An arginine on a helix of the target, a bacterial RidA family protein, sat in the middle of this binding site, with small alanines and a glycine beside it and glutamates nearby. A 64-residue minibinder covered the patch mainly with its first helix and second strand. Every structure and binding outcome here came from computation, and none was measured.

Target sequence: MSIDVIIPEEDRKTYESWHFAPAVRHAGLVCLSGVIGTGDTPLEEFRNAWAKVGRVLAEAGLGYGDIIDTTLYLVGLREHAADMSRAKDEVIAAPYPASTWIGVSELIRPGARAEIKVMARVPAKQG

Starting binder: NNDANSPFLVNVYAIVKDGDEVVRRLHFRLPRKDKKIIAKVVRYIRRYTKKLYGPDYTAEIIIR

Predicted structure:
């Protein structure tokens, strides 16, 4: 009937005002809304974006190892790819998720360089 | 390597247990200087453990 909406406490106002969920869980999958970080440098921005992904996953009882698919939207794709690769590889380990990297002209937040879109799976509790 | 020490990142390990049985192992690498996000991640792991499995489940947290 209804999807399971995952809303960390600090995201409640945004959910009610901007009408998107931080994540939704359905049929063993957890889909995150795109995550944008902030930082004084591209690398700091991307590390902070991945940390926010981690925060949302933790609210769902998941970790980075549960990610099955990422889409990385980058302003200045080739300019920033090395910093994004470094930030991502600091938190993503084998087995690696499916991945798409795509350059975009801008993101909805002015000045943002990346938006991280993630899908994760809920592990079976067999065992 | 994800376990390597870093001046910029801290490792947060969560071992979720049902009694003595480990049912999940989670690993996060978070900005060392952002103490608030580290605390939130720890709180959310513990909250989810109780919500999903009940109050008798525990999460052992290791930060290094």
């Amino acid at each position: 009937m209804s999807i399971d909406v995952i809303i960390p406490e600090e995201d409640r106002k945004t959910y009610e005002s901007w009408h998107f969920a931080p994540a939704v869980r359905h049929a063993g999958l957890v889909c995150l809304s795109g995550v944008i970080g902030t930082g004084d440098t591209p690398l700091e921005e991307f590390r902070n974006a991945w940390a926010k992904v981690g925060r949302v996953l933790a609210e769902a009882g998941l970790g980075y190892g549960d990610i099955i698919d990422t889409t990385l939207y980058l302003v200045g794709l080739r300019e920033h790819a090395a910093d994004m690769s470094r930030a991502k590889d600091e938190v993503i380990a084998a087995p690696y998720p499916a991945s798409t990297w795509i350059g975009v002209s801008e993101l909805i937040r002015p000045g943002a360089r990346a938006e991280i879109k993630v899908m994760a799976r809920v592990p079976a509790k067999q065992g | 390597n994800n376990d390597a020490n870093s001046p910029f990142l801290v490792n947060v390990y969560a071992i979720v247990k049902d009694g003595d049985e480990v049912v999940r192992r989670l690993h996060f690498r978070l900005p060392r200087k952002d103490k608030k996000i580290i605390a939130k991640v720890v709180r959310y792991i513990r909250r989810y453990t109780k919500k999903l499995y009940g109050p008798d489940y525990t999460a052992e947290i290791i930060i290094r």

Each design made one substitution in the best design so far, and only improvements were carried forward. The first was I45A, in the binder's helix, where the isoleucine only grazed target A58. Carrying I45A, the binder formed a weaker predicted interaction than the starting design did. The variant could not be placed reliably on the target. Since the isoleucine made so little contact, its role may have been to support the binder's own fold.

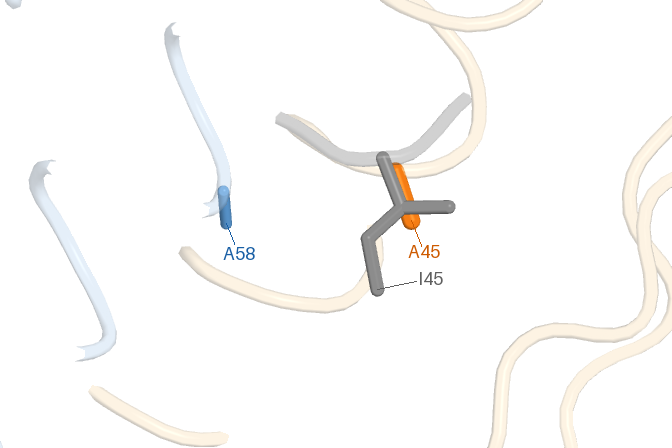
I45A laid onto the earlier design's pose near target A58, with the old side chain in gray, the new one in orange and the target in blue. Here and below, any dashes link polar atoms that lie close in one sampled model; a bond that most other predictions lack is treated as absent in the text.

Y44A changed the neighboring helix position, where the tyrosine lay against target P8, R55, A58 and E59 and hydrogen-bonded to E10. The predicted affinity of this variant, set against the starting design, came out far ahead, and Y44A was kept. The alanine rested on A58 alone. Elsewhere, binder K33 lost a salt bridge to target E44, and binder R47 came close to the like charge of target R55. Those changes hardly explain a gain, but the tyrosine may have been too bulky to let the two helices settle together.

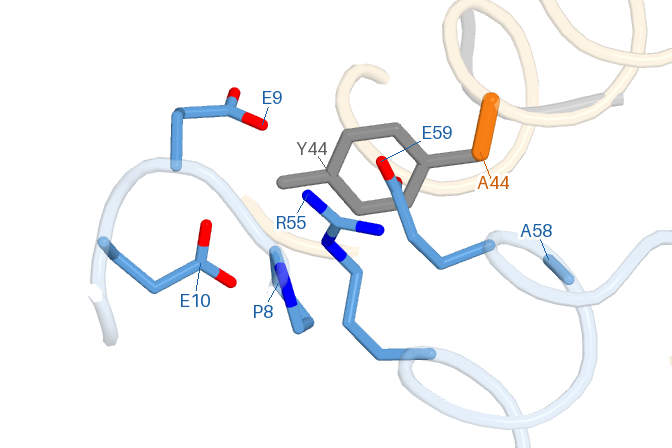
Y44A among target P8, E9, E10, R55, A58 and E59.

On the binder's second strand, L26K replaced a leucine that leaned on target L62. This pushed predicted binding sharply downward. No dependable bound arrangement emerged. A likely reason is that lysine brought a charge to a hydrophobic contact, where shedding its surrounding water would be costly.

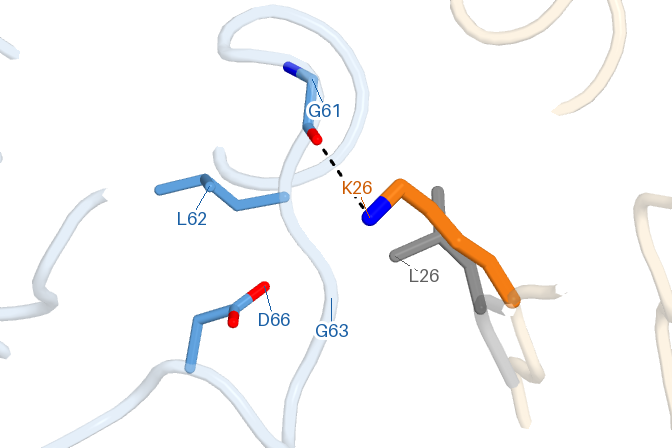
L26K beside target G61, L62, G63 and D66.

N2Y altered the binder's N-terminal loop, where the asparagine brushed the target from D89 to A93. In the predictions, the binder bearing N2Y performed about like the best design so far. The tyrosine found no lasting partner, which suggests that its ring had nothing to add there.

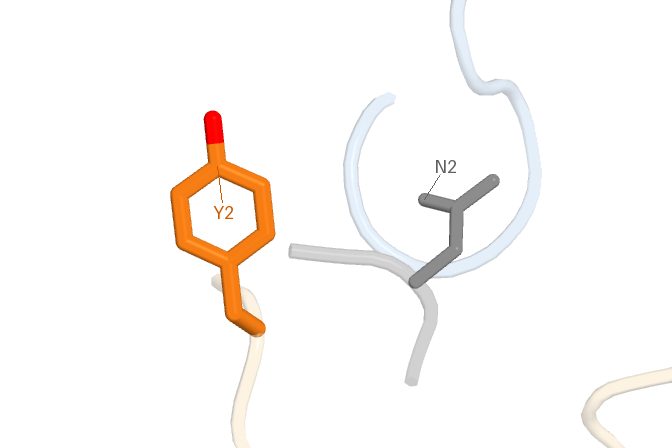
N2Y with the old binder laid onto the new pose and no target residue near enough to draw.

F28Y added a hydroxyl to a second-strand ring that lay across target G54, A58, G63 and Y64. The modelled interaction suffered. The tyrosine stayed on G54, A58 and G63 and hydrogen-bonded to the backbone of target L62, but it left Y64, and the contacts of binder F8, L9 and R29 rearranged. The new bond apparently did not repay the disturbed fit and the cost of burying a polar group.

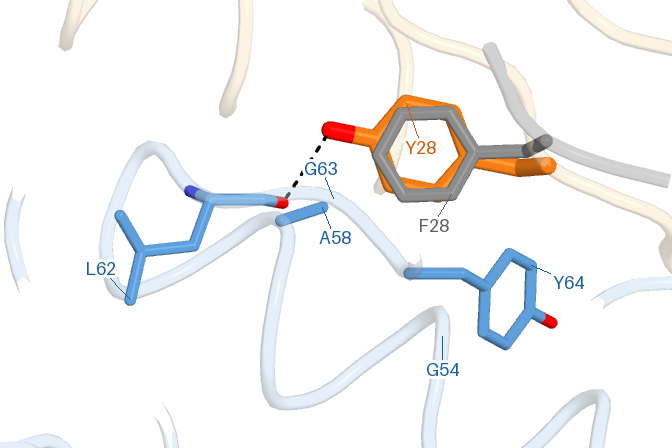
F28Y against target G54, A58, L62, G63 and Y64.

Farther along that strand, L30F enlarged a residue that rested on target A51. With L30F, the binder was predicted to hold the target more weakly than the best design so far did. The phenylalanine still reached only A51, while binder F8 lost its contact with target R47. The extra bulk may have nudged nearby packing without finding any new surface.

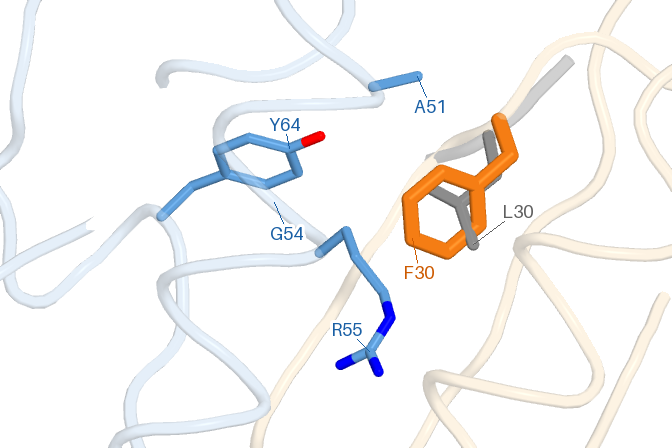
L30F near target A51, G54, R55 and Y64.

A44R put a long, positive side chain in place of the binder's helix alanine, which sat on target A58. Its computed affinity came out far behind that of the best design so far. The arginine formed a salt bridge with target E59 and hydrogen-bonded to its backbone, but the binder shifted, and its F28 came off target Y64. Making room for the arginine probably cost more than the charge pair returned.

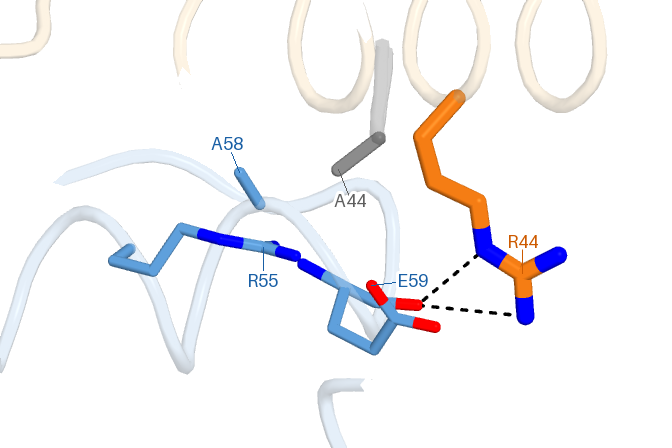
A44R with target R55, A58 and E59.

A44F swapped the same alanine, on target A58, for an aromatic ring. The substitution drove predicted binding steeply down. The variant had no trustworthy pose from which to read contacts. Phenylalanine is tyrosine without the hydroxyl, so the result suggests that the ring itself had been the burden in the starting design.

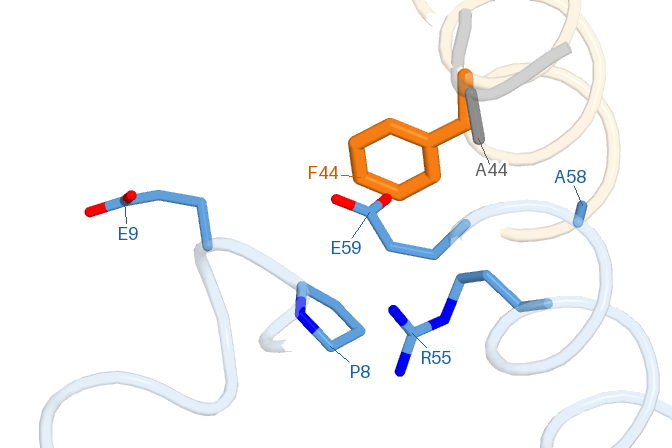
A44F among target P8, E9, R55, A58 and E59.

A44K tried a flexible lysine where the alanine met target A58. The binder bearing A44K was predicted to underperform the best design so far by a wide margin. The lysine formed a salt bridge with target E59, but the binder moved again, this time taking its F28 off target G54. Tyrosine, arginine, phenylalanine and lysine all trailed alanine despite their different chemistries, which points to size as the shared problem.

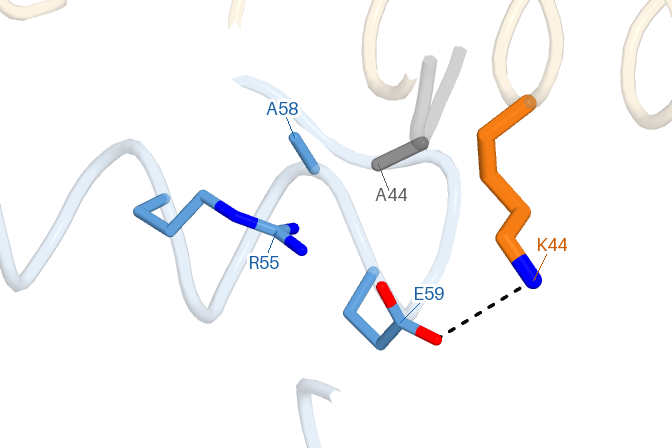
A44K next to target R55, A58 and E59.

One helical turn away, K40E reversed the charge of a binder lysine that lay against target E10 and R55 and formed a salt bridge with E10. The predicted interaction benefited, making Y44A+K40E the best design so far. The glutamate touched the same residues but paired with R55, while sitting near the like charge of E10. Binder R47 no longer crowded target R55, and binder D34 gained a hydrogen bond to target N48. Complementing the central arginine seems to have been worth more than pairing with E10.

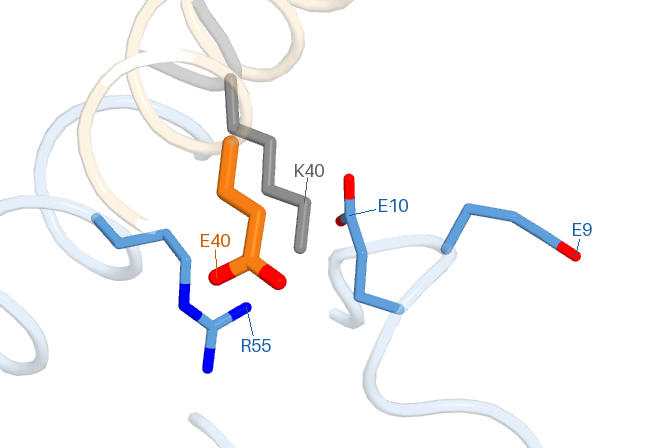
K40E with target E9, E10 and R55.

N1D changed the binder's first residue, which touched target E90 and hydrogen-bonded to the backbone of D89 and I92. Carrying N1D, the binder formed a modelled interaction that roughly matched that of the best design so far. The aspartate held no stable contact, so the bonds made by this probably mobile tip appear to have counted for little.

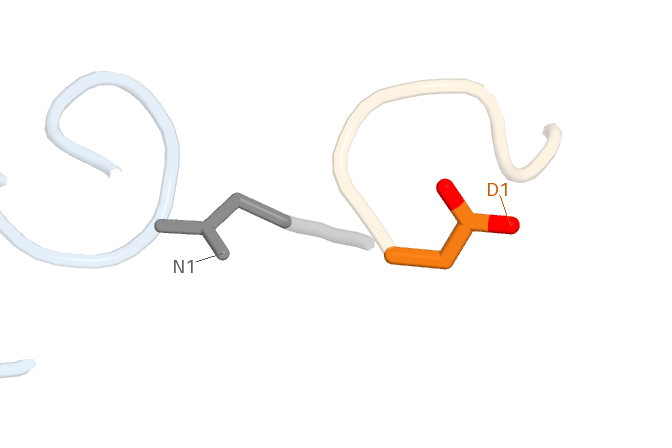
N1D with the old binder superimposed on the new pose and no target residue within drawing range.

N2S shortened the next loop residue, an asparagine that by then had no persistent contact with the target. The variant's predicted affinity came out about even with that of the best design so far. Serine found no partner either, consistent with a position that contributed little to the interface.

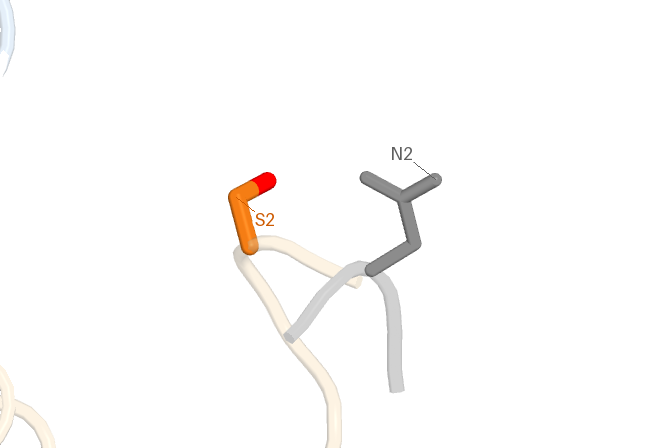
N2S with the old binder placed on the new pose and no target residue close enough to show.

Back in the binder's helix, R43K replaced an arginine that formed a salt bridge with target E10. Basically, R43K left predicted binding where it was. The lysine only skimmed E10. Either that bridge was worth little, as is common for exposed charge pairs, or a positive charge nearby was enough.

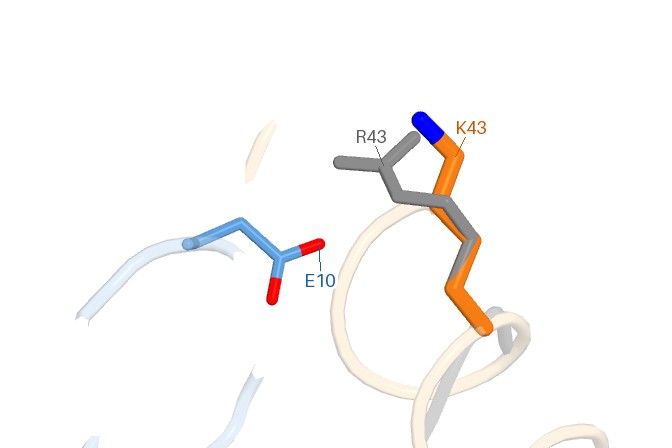
R43K beside target E10.

E40L removed the charge from the binder glutamate that lay against target E10 and paired with R55. The binder bearing E40L fell far short of the best design so far in the predictions. Leucine still touched both residues but could not form the salt bridge, and binder R47 lost its packing against target E59. With lysine and leucine both behind glutamate, the negative charge was probably what mattered here.

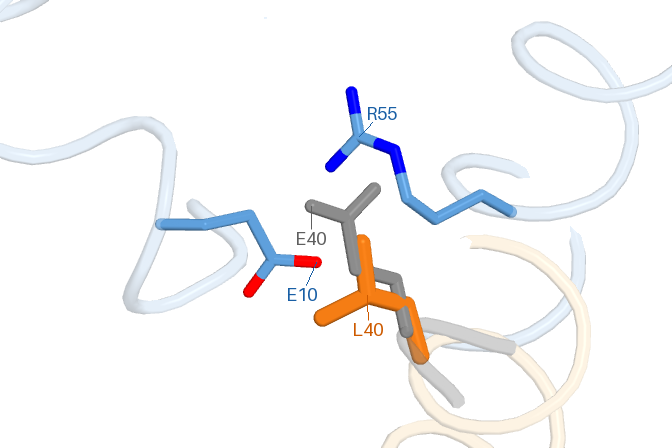
E40L against target E10 and R55.

L30A trimmed the binder's strand leucine that rested on target A51. The computed interaction was essentially unaffected. The alanine hardly reached A51, and neighboring contacts adjusted, with binder P31 leaving target A51 and picking up N48. Taken with L30F, this suggests that the position could give up bulk more easily than accept it.

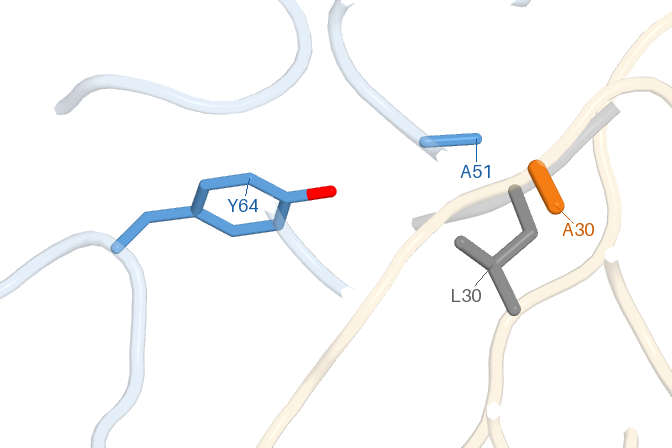
L30A near target A51 and Y64.

Y48G removed a whole side chain from the binder's helix, a tyrosine that lay on target A60 and G61. With Y48G, the binder formed a stronger predicted interaction than the best design so far, and the substitution joined Y44A+K40E. The glycine made only glancing contact from target A58 to G61, but binder L52 now settled against target G61 and V122. Some contacts were lost, including those of binder R24 and L26 with G61. Glycine usually destabilizes a helix, so clearing room for L52 may have outweighed that cost.

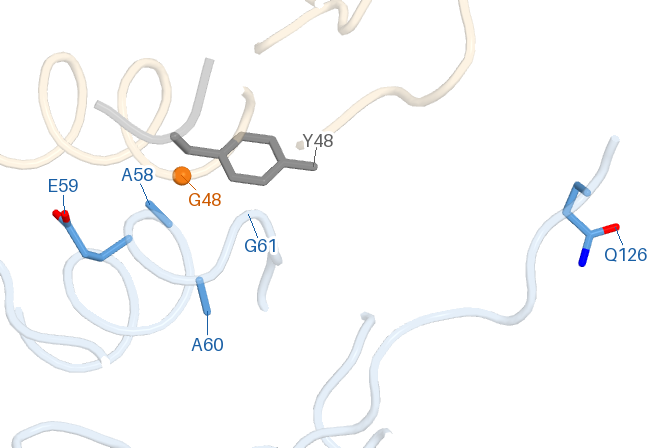
Y48G with target A58, E59, A60, G61 and Q126.

L26M exchanged the binder's strand leucine, on target L62, for methionine. Set against the best design so far, its expected affinity came out about level. Methionine made the same contact with L62. Given the result with lysine, hydrophobic character seems to have mattered more here than exact shape.

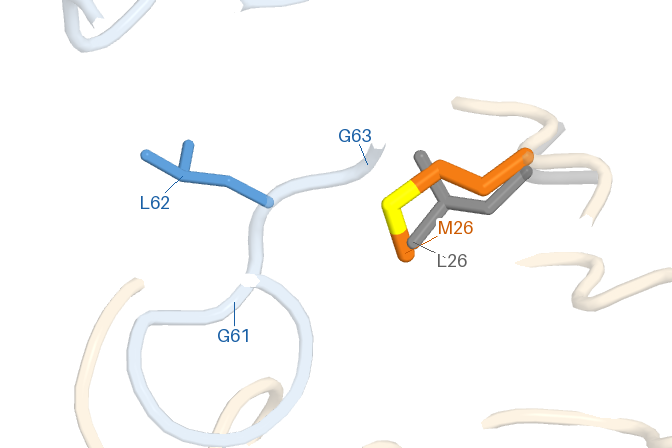
L26M alongside target G61, L62 and G63.

G48F placed a ring on the binder's helix where the glycine lightly touched target A58 through G61. This pushed predicted binding downward. The phenylalanine lay on G61, while binder L52 lost both G61 and V122 of the target. A regained hydrogen bond from binder D34 to target N48 and a new salt bridge from binder R47 to target E10 did not make up the difference. Both aromatic residues tried here appear to have kept L52 off the target.

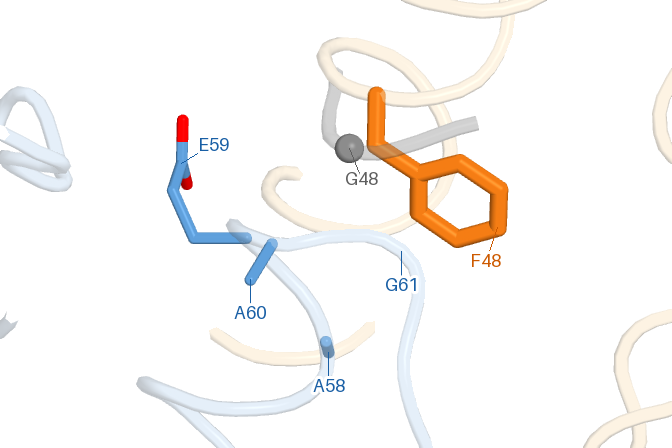
G48F near target A58, E59, A60 and G61.

K33H changed a binder loop lysine that no longer had a regular partner on the target. In the predictions, the binder bearing K33H performed much like the best design so far. Histidine made no lasting contact either, which probably explains why the swap mattered so little.

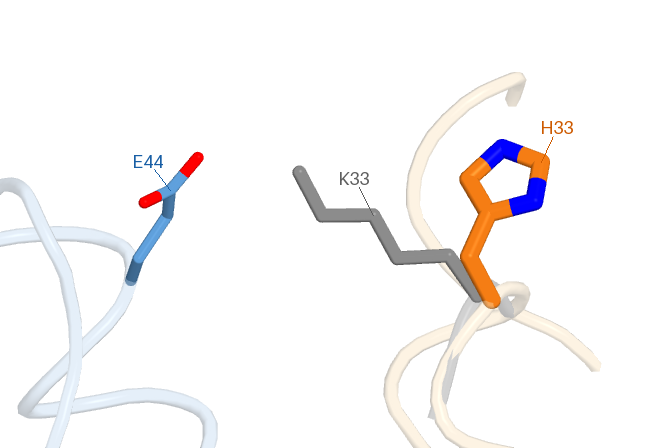
K33H shown with target E44.

The best design overall carried K40E+Y44A+Y48G. Its predicted binding was far better than that of the starting design, and its interface was modelled with confidence.

Final binder: NNDANSPFLVNVYAIVKDGDEVVRRLHFRLPRKDKKIIAEVVRAIRRGTKKLYGPDYTAEIIIR

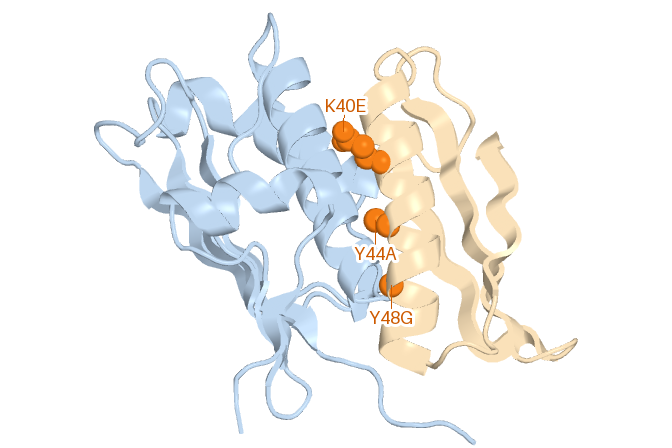
The whole final complex, with the target in pale blue, the binder in pale orange and the changes from the start, K40E+Y44A+Y48G, as orange spheres.

For this target, the predictions favored a binder helix that could lie close against the surface running from target R55 to G61. That meant small residues at binder positions 44 and 48, here alanine and glycine, and a glutamate at position 40 to pair with target R55. Around them, binder I37 and V41 rested on R55, binder L52 reached target G61 and V122, and binder R47 and R24 paired with acidic target residues, although none of those positions was varied. On the binder's second strand, the predictions favored phenylalanine at 28 over the patch around target G54 and G63, leucine or methionine at 26 against target L62, and leucine or alanine at 30.

The changes to avoid, by the same predictions, were bulk at binder position 44 even when it offered a salt bridge, an aromatic ring at 48 or 30, lysine or leucine at 40, lysine at 26, a hydroxyl on the ring at 28, and trimming I45 to alanine. The substitutions tried at binder positions 1, 2, 33 and 43 made little difference.